Designing a nanobody against a DUF86 domain-containing protein

A largely helical protein surface poses a mixed chemical problem. Its nonpolar side chains reward close burial, while the charged and polar groups among them need new partners once water is displaced. Here that surface belongs to a DUF86 domain-containing protein from the PVC group, and the binder is a nanobody with three recognition loops, CDR1, CDR2 and CDR3. All structures and binding effects described here are computed, not measured.

Target sequence: MSERSSAVLIEDMREALQKIFVYTEGLSEKDFLSNEMVIDAVLRNFEVLGEAASKLPDGLKSEHNAIEWHKLIGIRNRPIHGYFGVSSAIVWQTISNDLPIVREQLEHLA

Starting nanobody: QVQLVESGGGLVQAGDSLRLACAASGITDDILNTGWFRQAPGKEREYIARINTFLGLTYYADSVKGRYTISRDNAKNTAYLQMNSLKPEDTANYYCAANLAGRGGYFDEDNVYWGQGTQVTVSS

Folding the sequences together gives this model.
């Protein structure tokens, strides 16, 4: 496992988060809930985030244990793809209120 | 619309563990957070933990951090509170709470559903 592999994975995580924020920028909750394409793009980027986190070396994750790594990795196993109406409001409020904490945590990685 | 039923309370000795469960039923599609509060006799209700239903991010009051763990089984619409190293000071009526997405703030009076409570008594 090379330094390049970890750096690429960290960049993939940061890019996935950036895409989520970019895709939702300027939207109201009502706009988001009515836009199936944006919802799908957001959900895909959550999956990318979790997959990249799953591949990071355990040593790196141990050094940054304030991050709930198992929760980020677990996103891959929490499909909301069959539950867009009600789940979309939950997704929106999570992006708005909780996800900035995750972004801040990832900015402090290597 | 949403009904919460707690279980798992009881009488235990200091140092013991207990696991509380909170089963949600009814129209549960919009539950954003499930949390736990407790109220000891003569005291105000204390917020102790919550879990987000989408990412599973967790939050703990300082008084229980490191001793309590909140978790959720999304398939069963059930949240759990694992309580370890219990102290007599943890004696209280424990209430499950839920708030819905698209409403006011987290667990505000207008955006909270309460369970009926389950008593935990920790003897010395």
């Amino acid at each position: 496992m090379s330094e390049r592999s970890s750096a690429v994975l960290i960049e993939d995580m940061r890019e996935a988060l950036q895409k989520i924020f970019v895709y939702t920028e300027g939207l109201s909750e009502k706009d988001f809930l009515s836009n199936e394409m944006v919802i799908d793009a957001v959900l895909r980027n959550f999956e990318v985030l979790g997959e990249a986190a799953s591949k990071l070396p355990d040593g790196l994750k141990s050094e940054h244990n304030a991050i709930e790594w198992h929760k980020l990795i677990g996103i891959r196993n929490r499909p909301i793809h069959g539950y867009f109406g009600v789940s979309s409001a939950i997704v929106w409020q999570t992006i708005s209120n909780d996800l900035p904490i995750v972004r801040e945590q990832l900015e402090h990685l290597a | 619309q949403v009904q919460l039923v707690e279980s798992g309370g009881g009488l235990v000795q200091a140092g013991d563990s207990l696991r509380l469960a909170c089963a949600a039923s009814g129209i549960t599609d919009d539950i954003l957070n499930t949390g736990w509060f407790r109220q000891a006799p003569g005291k105000e209700r204390e917020y102790i933990a919550r879990i987000n239903t989408f990412l599973g991010l967790t939050y703990y009051a300082d008084s229980v951090k490191g001793r309590y763990t909140i978790s959720r089984d999304n398939a069963k619409n059930t949240a759990y509170l694992q309580m370890n190293s219990l102290k007599p000071e943890d004696t209280a009526n424990y209430y499950c709470a839920a708030n819905l997405a698209g409403r006011g703030g987290y667990f505000d009076e207008d955006n909270v559903y309460w369970g009926q409570g389950t008593q935990v008594t920790v003897s010395s």

Residues are numbered sequentially along each chain, without an antibody numbering scheme. Every substitution is in the nanobody, and each mutant is built from and compared with the incumbent, the best design so far.

1. What does G56A do in CDR2? Predicted affinity decreases. Alanine adds a methyl group and restricts the backbone, but neither this mutant nor the starting design has a reliable placement on the target, so contacts cannot explain the difference. The starting design remains the incumbent.

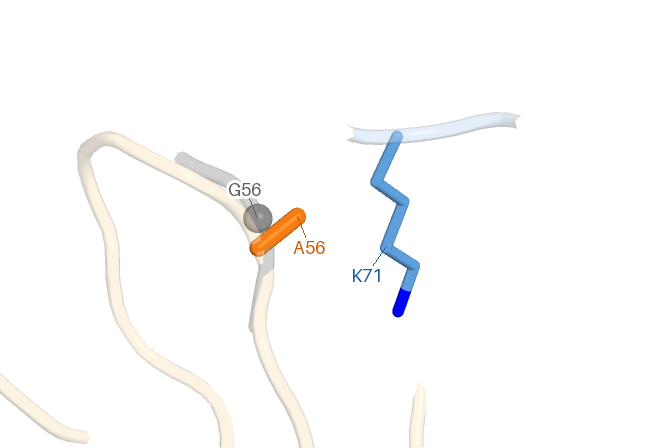
G56A is shown with target Lys71, with the old side chain in gray, the new one in orange and the target in blue. Each close-up shows one of several predicted models, with close polar atoms joined by dashes; the description keeps to bonds found in a majority of the models.

2. What follows from L55I, one position earlier in CDR2? Predicted affinity increases greatly. The nanobody now takes up a defined position, with its Ile55 against target Lys71, Ile75 and Thr94. Leucine and isoleucine are equal in size and similarly nonpolar, so the likely difference is shape: branching next to the backbone may suit this patch or steady the loop. This mutant becomes the incumbent.

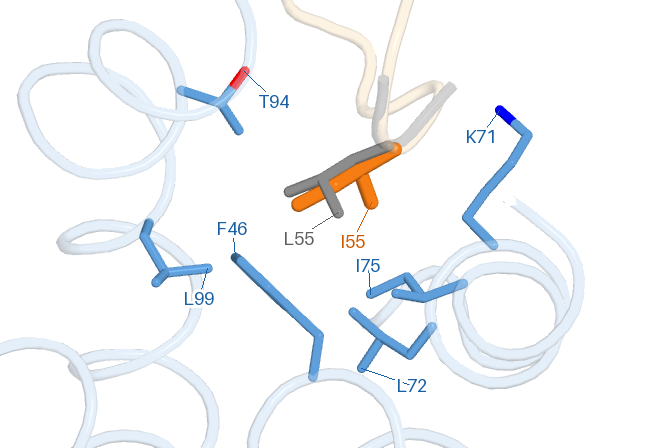
L55I is shown among target Phe46, Lys71, Leu72, Ile75, Thr94 and Leu99.

3. How does CDR2 respond to F54W+G56A? Computed binding goes down sharply, and the defined placement is lost. In the incumbent, Phe54 lies in a mostly nonpolar pocket formed by target Phe46, Arg78, Ile80, Val86, Ile90, Val91 and Thr94, while the binder's Gly56 makes a backbone hydrogen bond to target Lys71. Both substitutions add bulk, and this mutant cannot separate their effects.

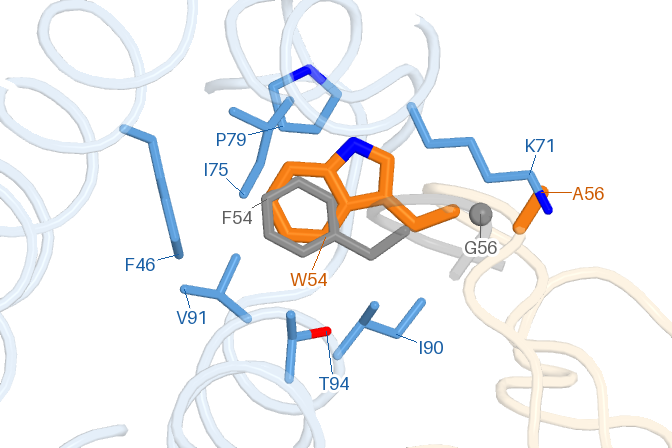
F54W+G56A is shown with target residues including Phe46, Lys71, Ile75 and Ile90.

4. What does G56A do alone, now that it neighbors Ile55? Predicted affinity decreases steeply. The incumbent's Gly56 hydrogen-bonds through its backbone to target Lys71, whereas the mutant has no dependable binding mode. With the surrounding residues as they stand, the loop may need glycine's small size or backbone freedom.

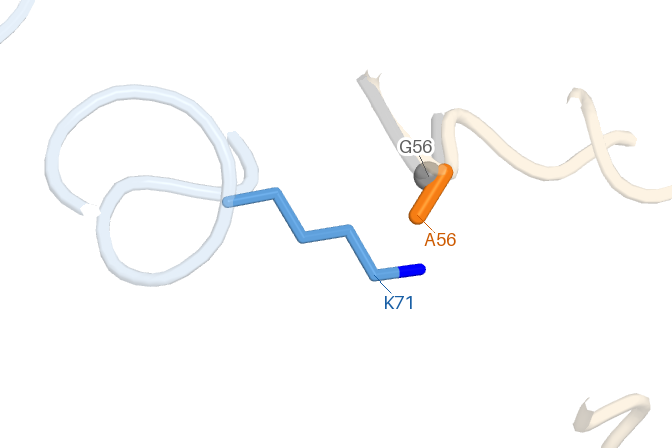
G56A is shown beside target Lys71.

5. What comes of L57R+R103T, in CDR2 and CDR3? There is a large decrease in predicted affinity, and no convincing complex forms. The incumbent's Leu57 rests against target Glu68 and Val102, while its Arg103 only grazes target Gln93. Putting a charge at the more closely packed position is a plausible cause, even with a glutamate nearby, but neither substitution is isolated.

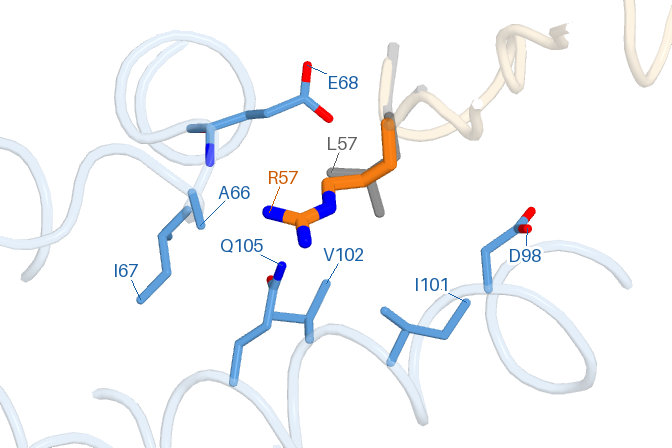
L57R is overlaid on the earlier design's pose, near target Glu68, Asp98, Ile101 and Val102.

6. How does L32N+T58V, in CDR1 and CDR2, fare? Computed binding goes far down, leaving the placement uncertain. The binder's Leu32 normally covers target Ile90 and Gln93, and its Thr58 hydrogen-bonds to target Glu68 through both backbone and side chain. Asparagine makes a nonpolar contact polar, and valine keeps threonine's shape but lacks its hydroxyl. Either change could contribute.

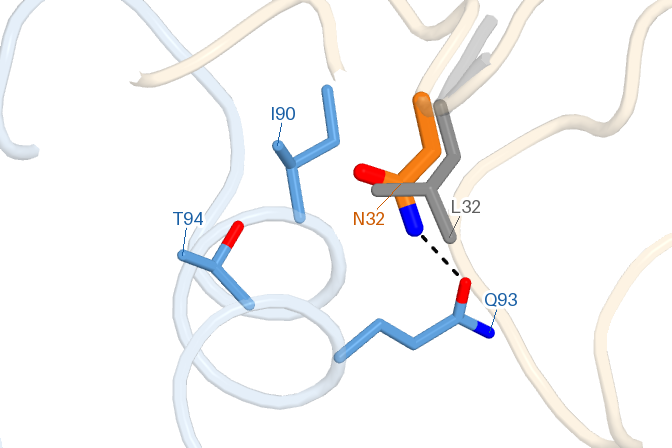
L32N is shown with target Ile90, Gln93 and Thr94.

7. What is the effect of I51Y, near the start of CDR2? Predicted affinity decreases greatly, and the nanobody no longer docks reliably. Its Ile51 makes only glancing contact with target Lys71, so the interface does not explain the loss. The larger ring may disturb the nanobody's own packing beneath the loop.

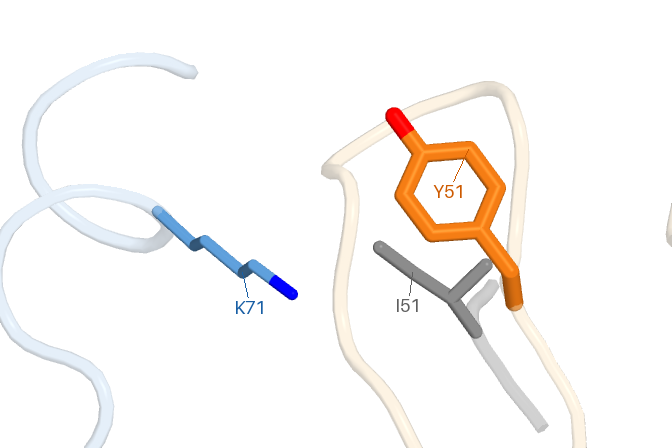
I51Y is shown with target Lys71.

8. What happens with T58L in CDR2? Computed binding goes down heavily, and no clear binding mode remains. Leucine cannot reproduce the side-chain hydrogen bond from the binder's Thr58 to target Glu68, and its bulk may disturb the backbone bond too. Together with the valine in mutant 6, this suggests that a small hydroxyl-bearing residue suits the carboxylate.

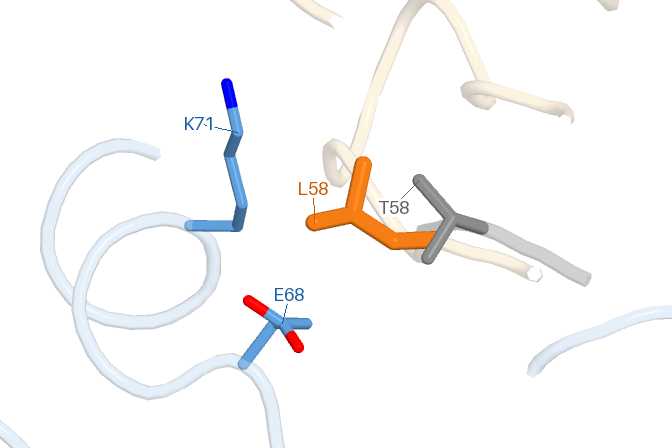
T58L is shown with target Glu68 and Lys71.

9. What does L32N+Y106T do across CDR1 and CDR3? Predicted affinity decreases. The binder's Asn32 keeps contact with target Gln93 but loses Ile90. Its Thr106 just brushes target Asn97, where the longer tyrosine hydrogen-bonds to Asn97 and Asp98. Both losses may matter. Since the complex survives L32N here, suspicion for the collapse in mutant 6 leans toward T58V or the combination.

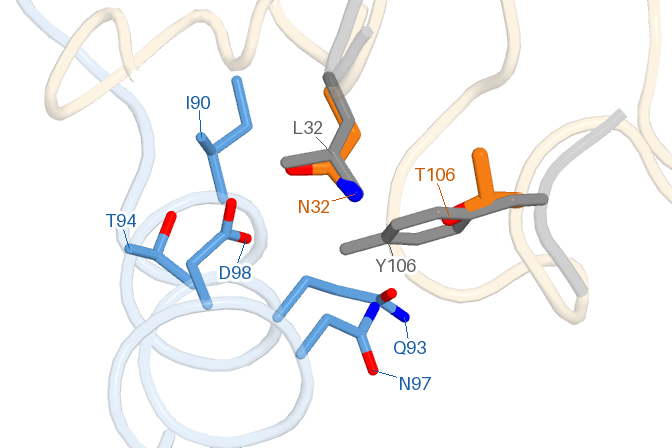
L32N+Y106T is shown with target Ile90, Gln93, Thr94, Asn97 and Asp98.

10. How does N52Y in CDR2 compare with the incumbent? Computed binding goes down sharply. The compact amide of the binder's Asn52 hydrogen-bonds to target Thr94 and Asp98, while the tyrosine mutant cannot be placed with confidence. Tyrosine carries its polar group much farther out and probably cannot fit the same space.

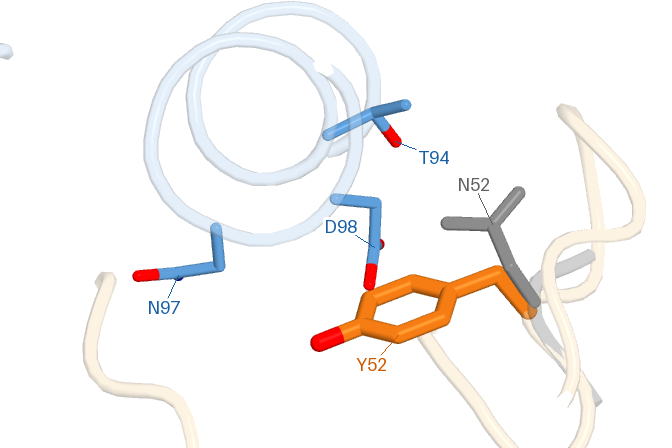
N52Y is overlaid on the earlier design's pose, beside target Thr94, Asn97 and Asp98.

11. What results from the adjacent CDR2 substitutions F54W+I55L? Predicted affinity decreases by a wide margin, and the docking becomes uncertain. The mutant enlarges the ring in the pocket and removes the isoleucine lying against target Lys71, Ile75 and Thr94. Leucine also occupies position 55 in the unplaced starting design, so its return could be enough, leaving tryptophan's role unclear.

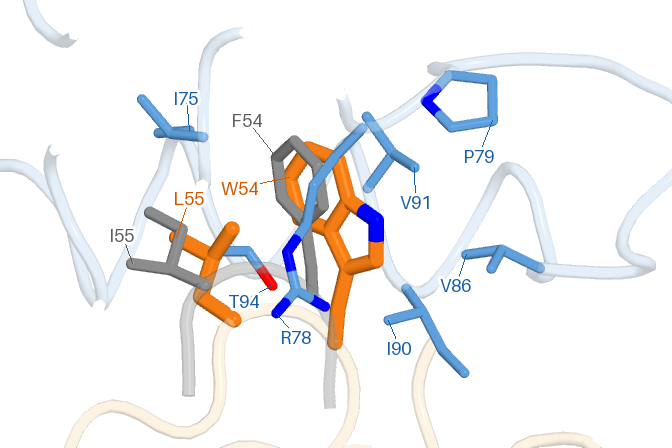
F54W+I55L is shown with target residues including Ile75, Arg78, Ile90 and Thr94.

12. What does A101V do in CDR3? Computed binding goes down. Valine retains alanine's contacts with target Ala89 and Ile90 and also reaches Gln93, while the binder's Thr58 loses its packing against target Glu68. The added bulk may nudge the nanobody, so that a local gain costs fit elsewhere.

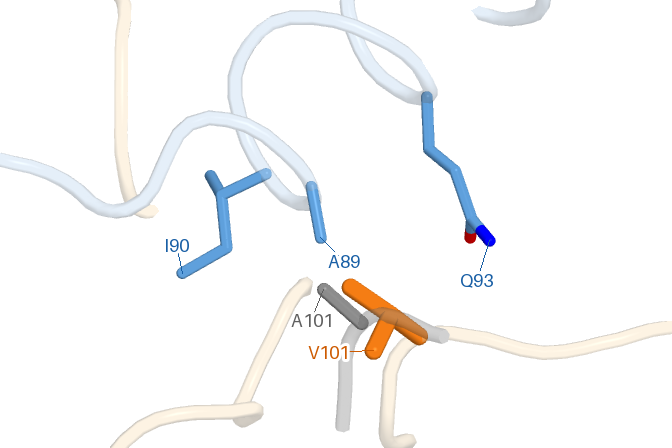
A101V is shown with target Ala89, Ile90 and Gln93.

13. How does F54L in CDR2 turn out? A large decrease in predicted affinity follows, with no trustworthy placement. Leucine is still nonpolar, but it lacks the broad ring that meets target Phe46, Ile90, Val91 and their neighbors. The pocket appears to need a large, probably aromatic, occupant.

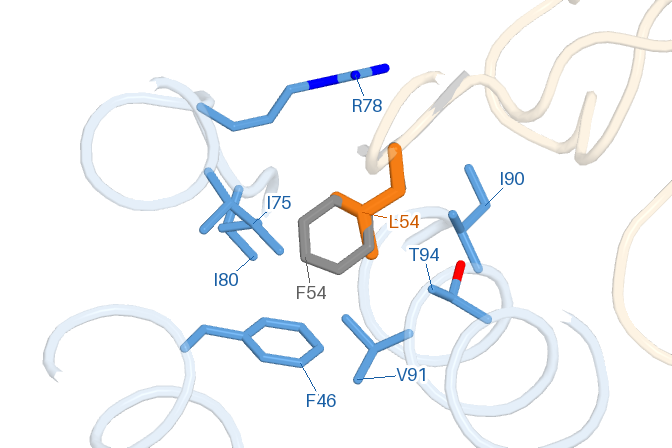
F54L is shown among target residues including Phe46, Ile80, Ile90 and Val91.

14. What is the effect of Y59R, at the far end of CDR2? Predicted affinity decreases. The binder's Tyr59 hydrogen-bonds to target Asp98 and lies against both Asp98 and Ile101. Arginine might in principle pair with the aspartate, but in the model it only skims Ile101. Opposite charges evidently need suitable geometry as well.

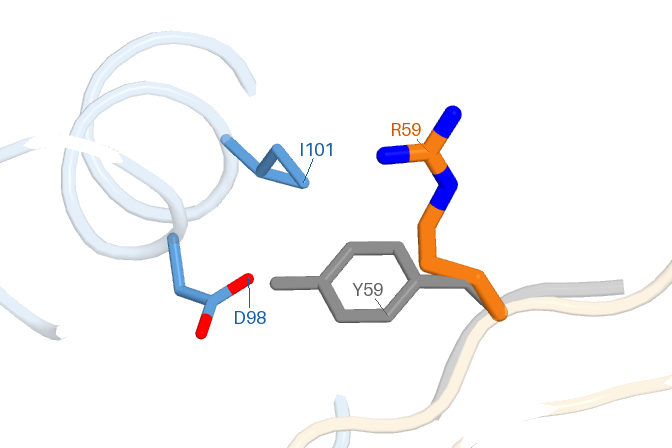
Y59R is shown with target Asp98 and Ile101.

15. What does L32F change in CDR1? Computed binding is essentially unchanged. Phenylalanine covers target Ile90 and Gln93 as leucine does, with small packing gains and losses elsewhere. This patch seems to accept either nonpolar side chain without rewarding the larger one. The incumbent still carries L55I alone.

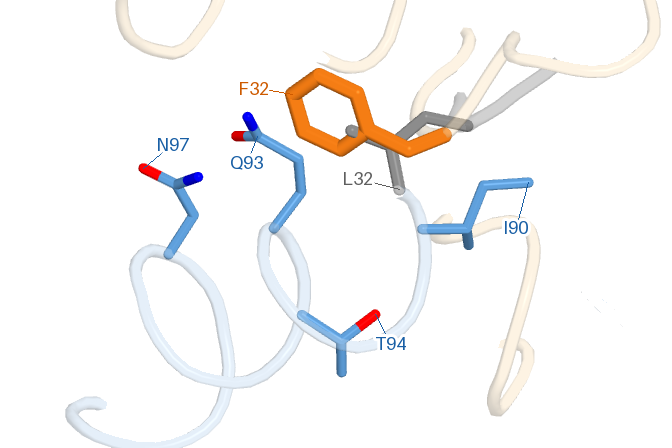
L32F is shown with target Ile90, Gln93, Thr94 and Asn97.

16. What comes of F54W+N99L, in CDR2 and CDR3? Predicted affinity increases. The binder's Trp54 occupies the pocket, trading target Val86 for Leu43 and adding a hydrogen bond to the Arg78 backbone that a phenyl ring cannot make. Its Leu99 meets target Gln93, whereas asparagine has no lasting target contact. The nanobody shifts: its Asn33 and Arg50 gain hydrogen bonds to target Gln93 and the Asn97 backbone, respectively, while its Thr53 loses one to target Arg78 and its Ile55 leaves target Lys71. Neither substitution can be credited alone, and both enter the new incumbent.

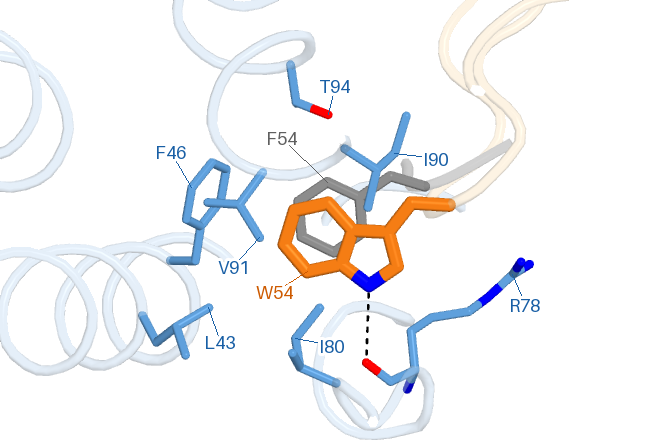
F54W is shown among target residues including Leu43, Phe46, Arg78 and Ile90.

17. How does R50Y+T53L in CDR2 fare? Computed binding goes down. The binder's Arg50 forms a salt bridge with target Asp98 and a hydrogen bond to the Asn97 backbone. Tyrosine replaces these with hydrogen bonds to target Gln93 and Asp98, while binder position 53 scarcely meets target Ile90 with either side chain. The lost charge pair is the likelier cause, though it is not tested separately.

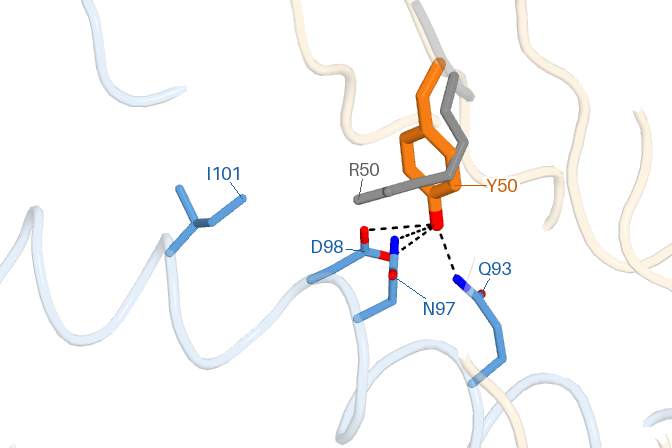
R50Y is shown with target Gln93, Asn97, Asp98 and Ile101.

18. What does G56A do in the incumbent carrying Trp54 and Leu99? Predicted affinity increases. Alanine keeps the backbone hydrogen bond to target Lys71 and adds packing against it. The binder's Trp54 gains target Ile75 and Pro79 while giving up Leu43 and its hydrogen bonds to Arg78. The shift in mutant 16 may have made room for a methyl group that is unfavorable in mutants 1 and 4. G56A is carried forward.

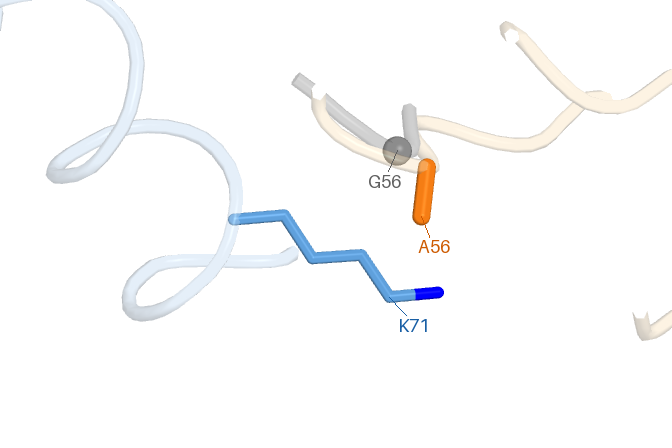
G56A is shown next to target Lys71.

19. What does I55L do in this version of CDR2? Computed binding goes down steeply. The incumbent's Ile55 rests on target Ile75, and with leucine the nanobody has no settled position. This mirrors mutant 2 and supports the inference that side-chain branching matters here. The incumbent stands.

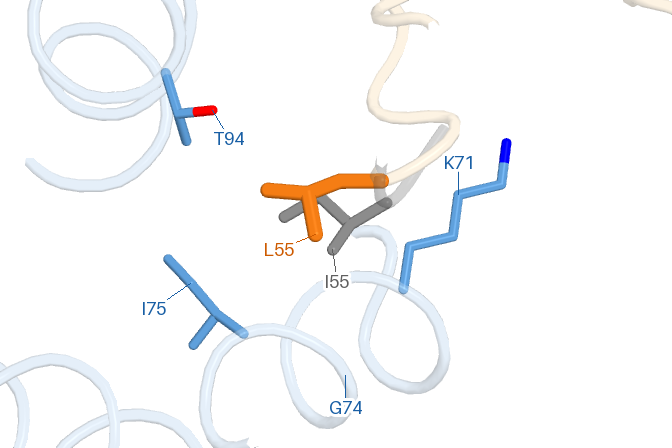
I55L is overlaid on the earlier design's pose, near target Lys71, Gly74, Ile75 and Thr94.

The best design overall is mutant 18, which carries F54W+L55I+G56A+N99L. Its predicted affinity is far above that of the start, and its interface is modelled with confidence.

Final nanobody: QVQLVESGGGLVQAGDSLRLACAASGITDDILNTGWFRQAPGKEREYIARINTWIALTYYADSVKGRYTISRDNAKNTAYLQMNSLKPEDTANYYCAALLAGRGGYFDEDNVYWGQGTQVTVSS

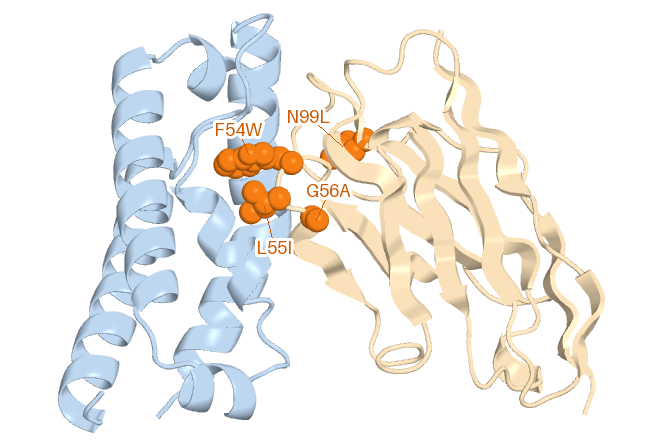
The final complex is shown with the target in pale blue, the binder in pale orange and the side chains that differ from the start as orange spheres.

The predictions favor an interface carried mainly by CDR2. At its center they prefer a large aromatic residue at binder position 54, where the final tryptophan meets target Phe46, Ile75, Pro79, Ile90 and Thr94, and isoleucine at 55 against target Ile75. Binder position 56 is small, with alanine favored over glycine only in the background containing Trp54 and Leu99.

Around that center, the models favor well-matched polar groups: binder Arg50 and Asn52 toward target Asp98, and binder Thr58 toward target Glu68. The binder's Leu32, Leu57, Tyr59, Leu99 and Tyr106 supply further packing, and its CDR3 backbone hydrogen-bonds to target Glu29 and Asn97.

In the binder, the predictions argue against leucine at 54, 55 or 58, tyrosine at 51 or 52, arginine at 59 and valine at 101. They favor side chains whose shape fits the site and which preserve its polar partnerships, over those that simply add bulk or charge.